# Reading a nanobody interface on a DUF2493 protein

The surface this nanobody covers takes in a strand near the target's C-terminus, the lysine-rich loop leading into it, and a neighbouring patch that includes a short helix. The target is a DUF2493 domain-containing protein from an Oscillospiraceae bacterium. All structures and outcomes here are computed predictions, untested by experiment.

Target sequence: MKIAVVGSRTITNVDLAPYLTDCDEIISGGARGVDACAAAYAKEHGIQLTEILPKYERYGRAAPILRNKEIVDAADQILIFWDDKSRGTASVIEYAKKSKKEYQLILLSNH

Starting nanobody: QVQLVESGGGLVQPGRSLRLSCAASGYIYGMFSMAWYRQAPGKQRELVASISYFGRTDYADSVKGRFTISRDNGKNTVYLQMNSLKPEDTAVYYCNVRFTPYWGQGTQVTVSS

Structure prediction before any mutation:
């Protein structure tokens, strides 16, 4: 199963193990925060990691949103950790709904 | 906090039917698969049936044709219709949001003469 791990840059310490028990490949955006947690988890457990980076040179300011659509399209399921603020993460949620892609949303918004 | 509450278990004779329900409540977000697992004494927990948010179903071979999983997304509720029950179906039945650590407390099903 290919699982996209997506989330806010402000979230830096999440326990991914309970959610990734049936995972052959992690798909991530290559950013800080949740994306970095996913990369570290993949390396530690020998899970294939695919990072889809924004193509700023080609798409400018739209690159992160277009990259997020690619992430959703590539995954079988999406695991989302959201601070209830990040617009990039909000766009992933909306695209997953539109694409009828199953996802789980974990809100970690309290300070 | 997410809570999963199973109901509908009991003691029944072989060949009879039971219907299990599991309602999910609390801060549960997303469009996710739900499943029924069972665990008999001294055995590992096993997947019985799963249903995607969009209605795609999968069953363990031992229950195919006898059990039917269904869901009501508006209520975050999953059901298991268990027909033609056999003594080997005796177990604690657990409901789970697939690929999460969210589990119910379980409901006992006992099939005995």
């Amino acid at each position: 199963m290919k699982i996209a791990v997506v989330g806010s840059r402000t979230i830096t310490n999440v326990d991914l193990a309970p959610y990734l028990t049936d995972c052959d490949e992690i798909i991530s955006g290559g950013a800080r925060g949740v994306d970095a947690c996913a990369a570290a988890y993949a390396k530690e457990h020998g899970i294939q990691l695919t990072e889809i980076l924004p193509k700023y040179e080609r798409y400018g300011r739209a690159a992160p949103i277009l990259r997020n659509k690619e992430i959703v399209d590539a995954a079988d399921q999406i695991l989302i950790f959201w601070d209830d603020k990040s617009r990039g993460t909000a766009s992933v949620i909306e695209y997953a709904k539109k694409s009828k892609k199953e996802y789980q949303l974990i809100l970690l918004s309290n300070h | 906090q997410v809570q999963l509450v199973e109901s509908g278990g009991g003691l029944v004779q072989p060949g009879r039917s039971l219907r299990l329900s599991c309602a999910a409540s609390g801060y549960i977000y997303g469009m996710f698969s739900m499943a029924w697992y069972r665990q008999a004494p001294g055995k590992q927990r096993e997947l019985v049936a799963s249903i995607s948010y969009f209605g795609r179903t999968d069953y363990a071979d031992s229950v195919k044709g006898r059990f039917t999983i269904s869901r009501d997304n508006g209520k975050n509720t999953v059901y298991l219709q268990m027909n033609s029950l056999k003594p080997e179906d005796t177990a604690v039945y657990y409901c789970n949001v697939r690929f999460t650590p969210y589990w119910g407390q379980g409901t006992q099903v006992t099939v005995s003469s």

Numbering runs sequentially along each chain, not by an antibody scheme. At the start, the binder's CDR1 pairs backbone to backbone with target Tyr103 and Leu105, CDR2 meets target Lys100 and Glu102, and CDR3 lies over the patch around target Tyr19. Each variant makes one swap in the reference, the best binder so far, and is compared with it.

## Met31Arg

What happens when Met31 in CDR1 becomes arginine?

Result: The variant ranks about the same, so the reference stays. Arginine keeps methionine's backbone hydrogen bond and packing with target Tyr103, while trading contact with target Lys100 for Lys97. Either long, flexible chain seems to fit.

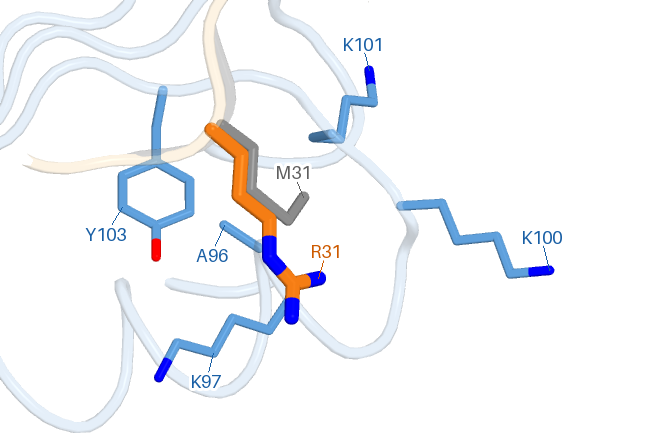
Met31Arg near target Lys97, Lys100 and Tyr103, with the old side chain gray, the new one orange and target residues blue. Only one of the repeated predictions is pictured each time, with dashes for its possible hydrogen bonds; some don't hold up in repeat predictions, and the text doesn't count them.

## Tyr102Phe

How does removing the hydroxyl of Tyr102 in CDR3 affect the design?

Result: Predicted affinity is essentially unchanged, and tyrosine stays. Both rings only graze target Tyr19, so the hydroxyl appears to add little in this setting.

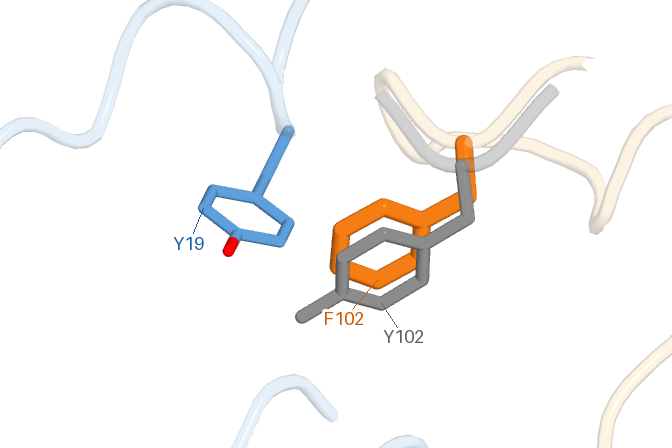
Tyr102Phe beside target Tyr19.

## Ser33Leu

What follows from putting leucine in place of Ser33 in CDR1?

Result: It underperforms in silico and is dropped. Serine hydrogen-bonds to target Glu102, whereas the variant cannot be placed reliably on the target. A larger, nonpolar side chain is probably a poor neighbour for that carboxylate.

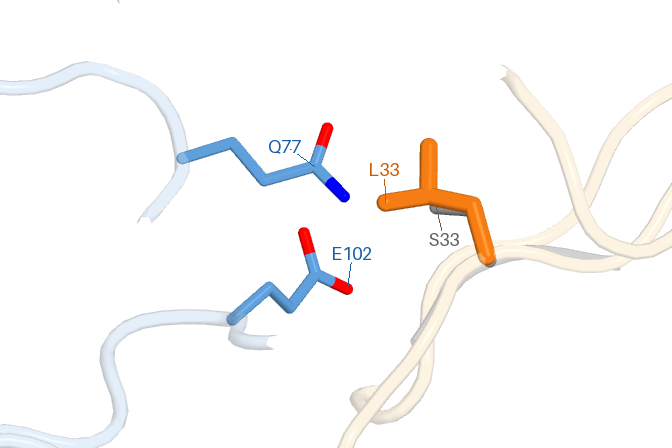
Ser33Leu with target Gln77 and Glu102.

## Phe32Ile

How does the binder fare with isoleucine for Phe32 in CDR1?

Result: It ranks worse, and phenylalanine remains. Phe32 only brushes target Glu102, Tyr103 and Gln104, yet the variant has no dependable binding pose. Such light contacts do not explain the loss; the ring may support the loop's shape.

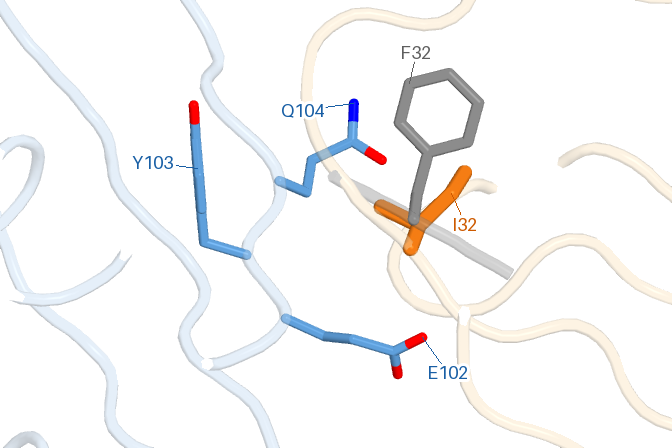
Phe32Ile alongside target Glu102, Tyr103 and Gln104.

## Tyr29Arg

What does arginine do in place of Tyr29 in CDR1?

Result: The two designs are level in silico, so the reference is unchanged. Both residues pair with the backbone of target Leu105 and rest against Leu105 and Leu107. Arginine's hydrocarbon stem can plausibly stand in for the ring.

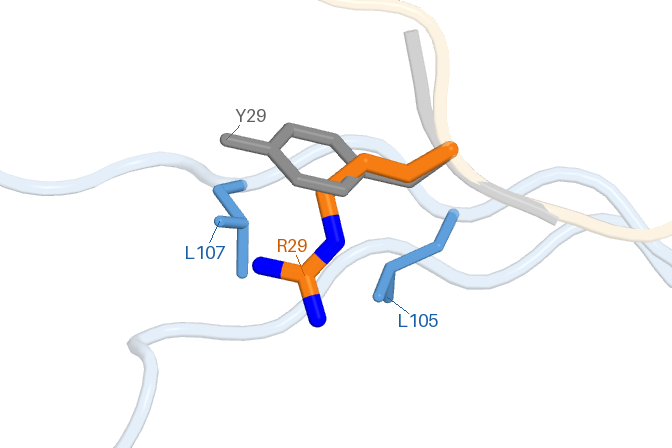
Tyr29Arg next to target Leu105 and Leu107.

## Met31Phe

What is the effect of an aromatic ring at CDR1 position 31?

Result: The swap is expected to reduce affinity and is discarded. Methionine lies against target Lys100 and Tyr103, but phenylalanine leaves the pose uncertain. Since arginine is tolerated, the difficulty may be the ring's rigid bulk.

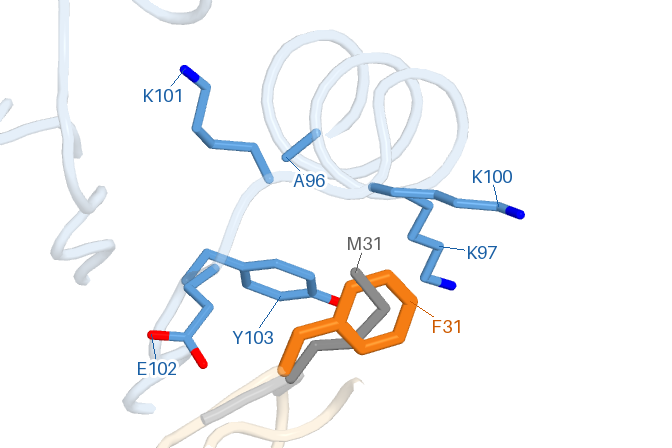
Met31Phe among target Lys97, Lys100 and Tyr103.

## Phe54Lys

How does lysine compare with Phe54 in CDR2?

Result: Lysine ranks worse and is not adopted. The ring sits against target Lys100 and Glu102, and without it no trustworthy pose emerges. A flat, nonpolar face may suit the stems of those side chains better than another charge does.

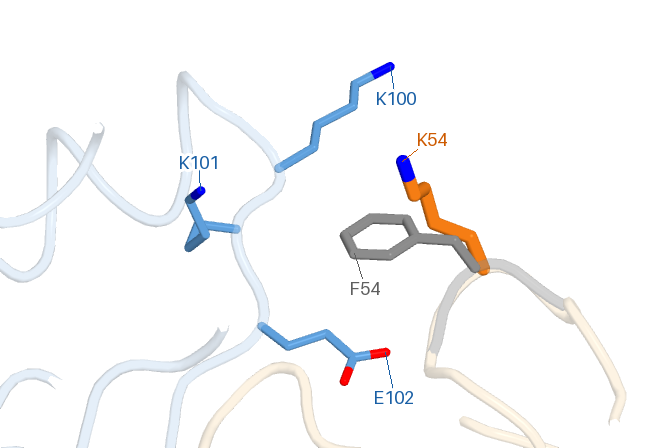
Phe54Lys near target Lys100, Lys101 and Glu102.

## Thr100Ser

What comes of trimming Thr100 in CDR3 to serine?

Result: The variant ranks far better and becomes the reference. Threonine touches target Tyr19 and Gln104; serine keeps only the Tyr19 contact, and the backbone of binder Phe99 gains a hydrogen bond to Gln104. Removing the methyl group probably lets the loop settle against that glutamine.

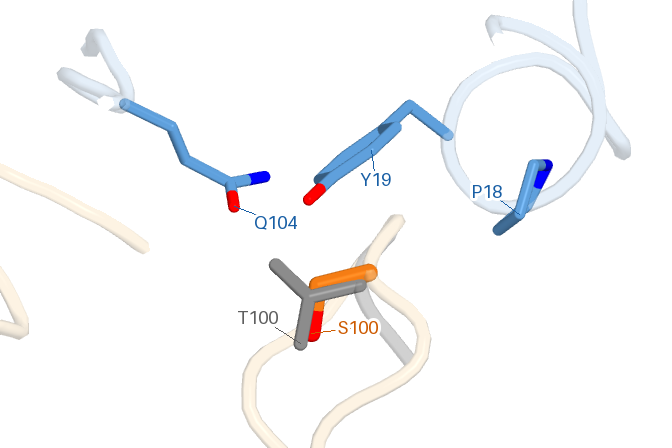
Thr100Ser with target Pro18, Tyr19 and Gln104.

## Phe54Tyr

With Ser100 in place, what does adding a hydroxyl to Phe54 do?

Result: This variant underperforms in silico, so Phe54 stays. Tyrosine still leans on target Lys100 and Glu102, but binder Phe99 loses contact with target Asp22. That hints at a shift in pose, though the local contacts offer no explanation.

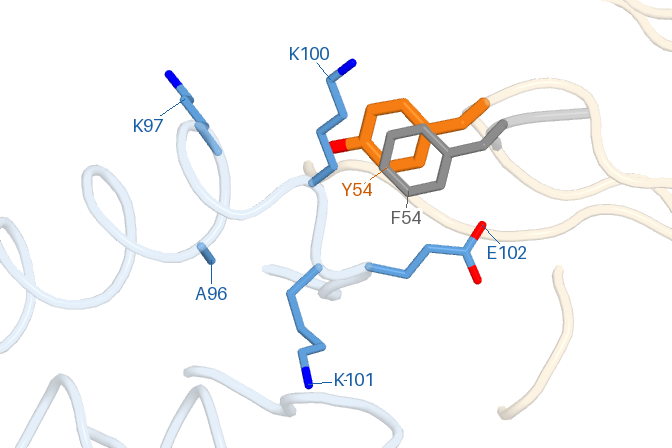
Phe54Tyr near target Lys100, Lys101 and Glu102.

## Ser33Lys

How does a positive charge fare at CDR1 position 33?

Result: Lysine is expected to reduce affinity, and serine is retained. A salt bridge with target Glu102 might seem likely, but lysine scarcely contacts it and serine's hydrogen bond is gone. Together with the leucine variant, this suggests a need for a short polar group.

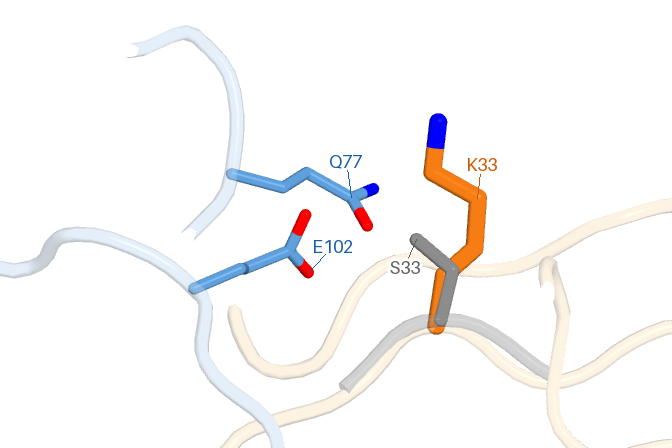
Ser33Lys with target Gln77 and Glu102.

## Phe54His

What happens with histidine at CDR2 position 54?

Result: The design ranks worse and is set aside. Histidine stays against target Lys100 and hydrogen-bonds to its backbone, but gives up phenylalanine's contact with Glu102. The new bond apparently does not compensate for a smaller, more polar ring.

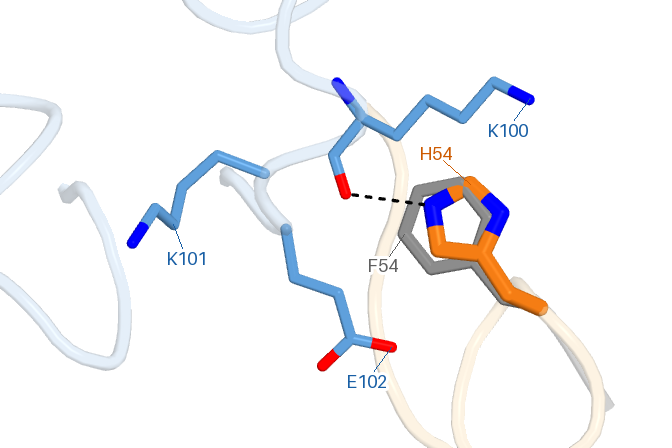
Phe54His beside target Lys100, Lys101 and Glu102.

## Tyr53Asn

What is the outcome when Tyr53 in CDR2 becomes asparagine?

Result: The variant ranks far worse, so tyrosine is kept. Tyr53 lies against target Glu102 and bonds to it through the binder's backbone; with asparagine, the complex cannot be modelled confidently. Any such backbone could offer that bond, so the ring probably helps hold it in position.

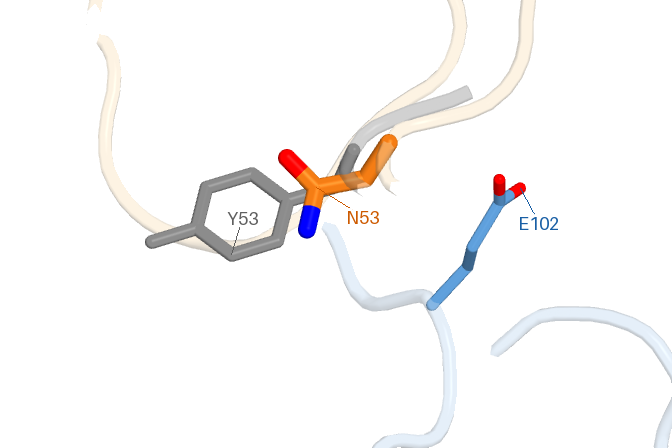
Tyr53Asn next to target Glu102.

## Arg98Tyr

How does tyrosine perform in place of Arg98 in CDR3?

Result: It underperforms in silico and is not carried forward. Both residues hydrogen-bond through their backbone to target Gln104, so the contacts leave the drop unexplained. Losing a positive charge may matter.

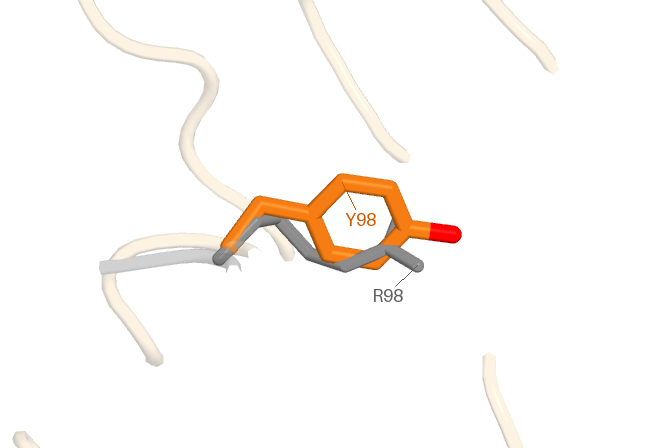
Arg98Tyr, with no target residue close enough to be drawn.

## Phe99Asn

What does asparagine do in place of Phe99 in CDR3?

Result: The swap is expected to enhance affinity, and the reference now carries both Asn99 and Ser100. Phenylalanine lies against target Met1, Asp22 and Gln77. Asparagine trades that packing for a hydrogen bond to Gln77 and preserves the backbone bond to Gln104. This largely polar patch seems to prefer an amide to a hydrophobic ring.

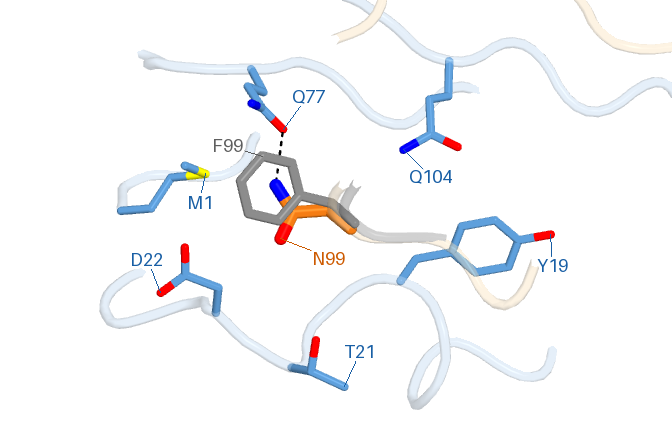
Phe99Asn among target Met1, Asp22, Gln77 and Gln104.

## Met31Arg again

How does arginine at position 31 fare alongside the altered CDR3?

Result: Once more it ranks about the same, and methionine stays. Arginine again exchanges target Lys100 for Lys97 while preserving the interactions with Tyr103. Binder Phe54 also picks up contact with target Lys101, to no evident benefit.

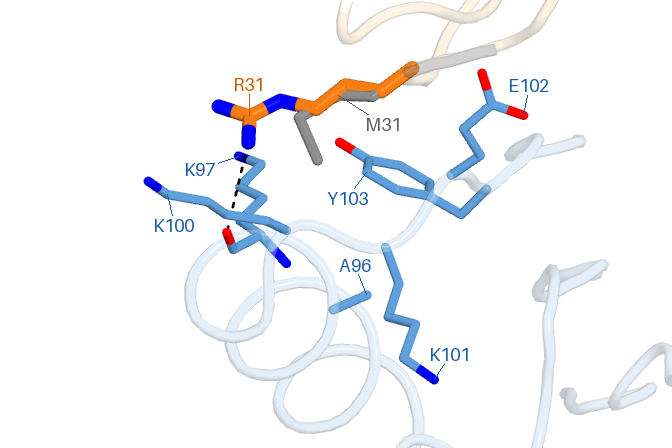
Met31Arg near target Lys97, Lys100, Lys101 and Tyr103.

## Phe54Tyr again

What does tyrosine at position 54 do with Asn99 present?

Result: It ranks worse here too, and the reference stands. Tyrosine keeps the contacts with target Lys100 and Glu102 and adds a hydrogen bond to the Lys100 backbone. The contacts do not account for the decline, although every replacement tried here is more polar than phenylalanine.

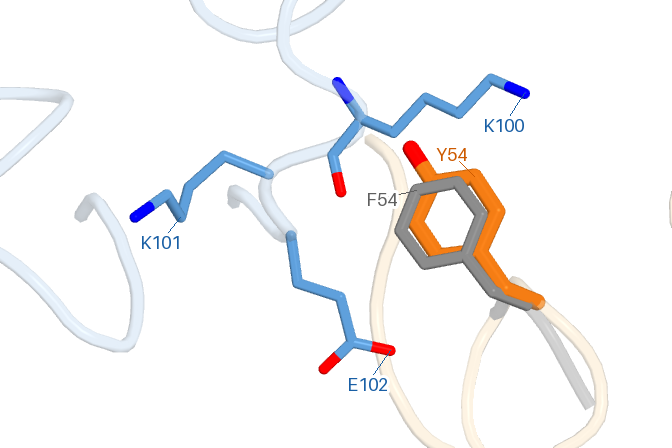
Phe54Tyr with target Lys100, Lys101 and Glu102.

## The overall best design

The best design combines Thr100Ser and Phe99Asn. It ranks far better than the starting nanobody, and its interface is predicted with moderate confidence.

Final sequence: QVQLVESGGGLVQPGRSLRLSCAASGYIYGMFSMAWYRQAPGKQRELVASISYFGRTDYADSVKGRFTISRDNGKNTVYLQMNSLKPEDTAVYYCNVRNSPYWGQGTQVTVSS

In this model, binder Arg98 forms a salt bridge with target Asp22, and binder Tyr102 hydrogen-bonds to target Tyr19.

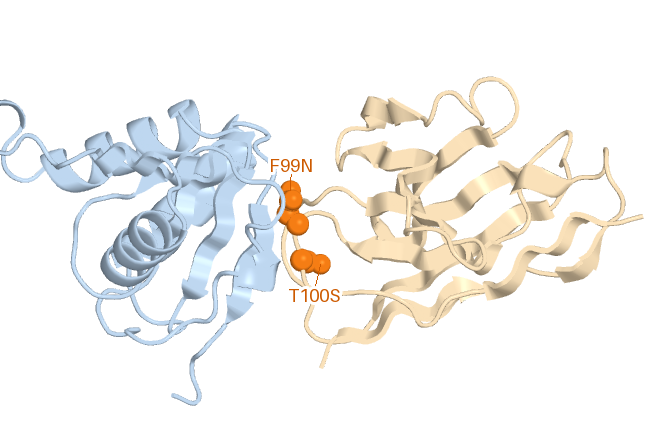
The whole final complex, with the target pale blue, the binder pale orange and the side chains changed by Phe99Asn and Thr100Ser as orange spheres.

## What this target wants

The predictions favor keeping the backbone pairing of binder positions 29 and 31 with target Leu105 and Tyr103. Arginine is tolerated at either, but phenylalanine at 31 is best avoided, as is isoleucine in place of Phe32.

Around target Glu102 and Lys100, they favor a small hydrogen-bonding serine at binder position 33, tyrosine at 53 and nonpolar phenylalanine at 54. Longer side chains at 33, asparagine at 53 and more polar residues at 54 all fare worse, even when a new hydrogen bond appears.

In CDR3, the predictions favor retaining Arg98 near target Asp22, an amide at 99 to meet target Gln77, and serine at 100 beside binder Pro101 and target Tyr19. Both gains come from smaller, polar side chains in this loop, so bulk at 99 and 100 is the thing to avoid.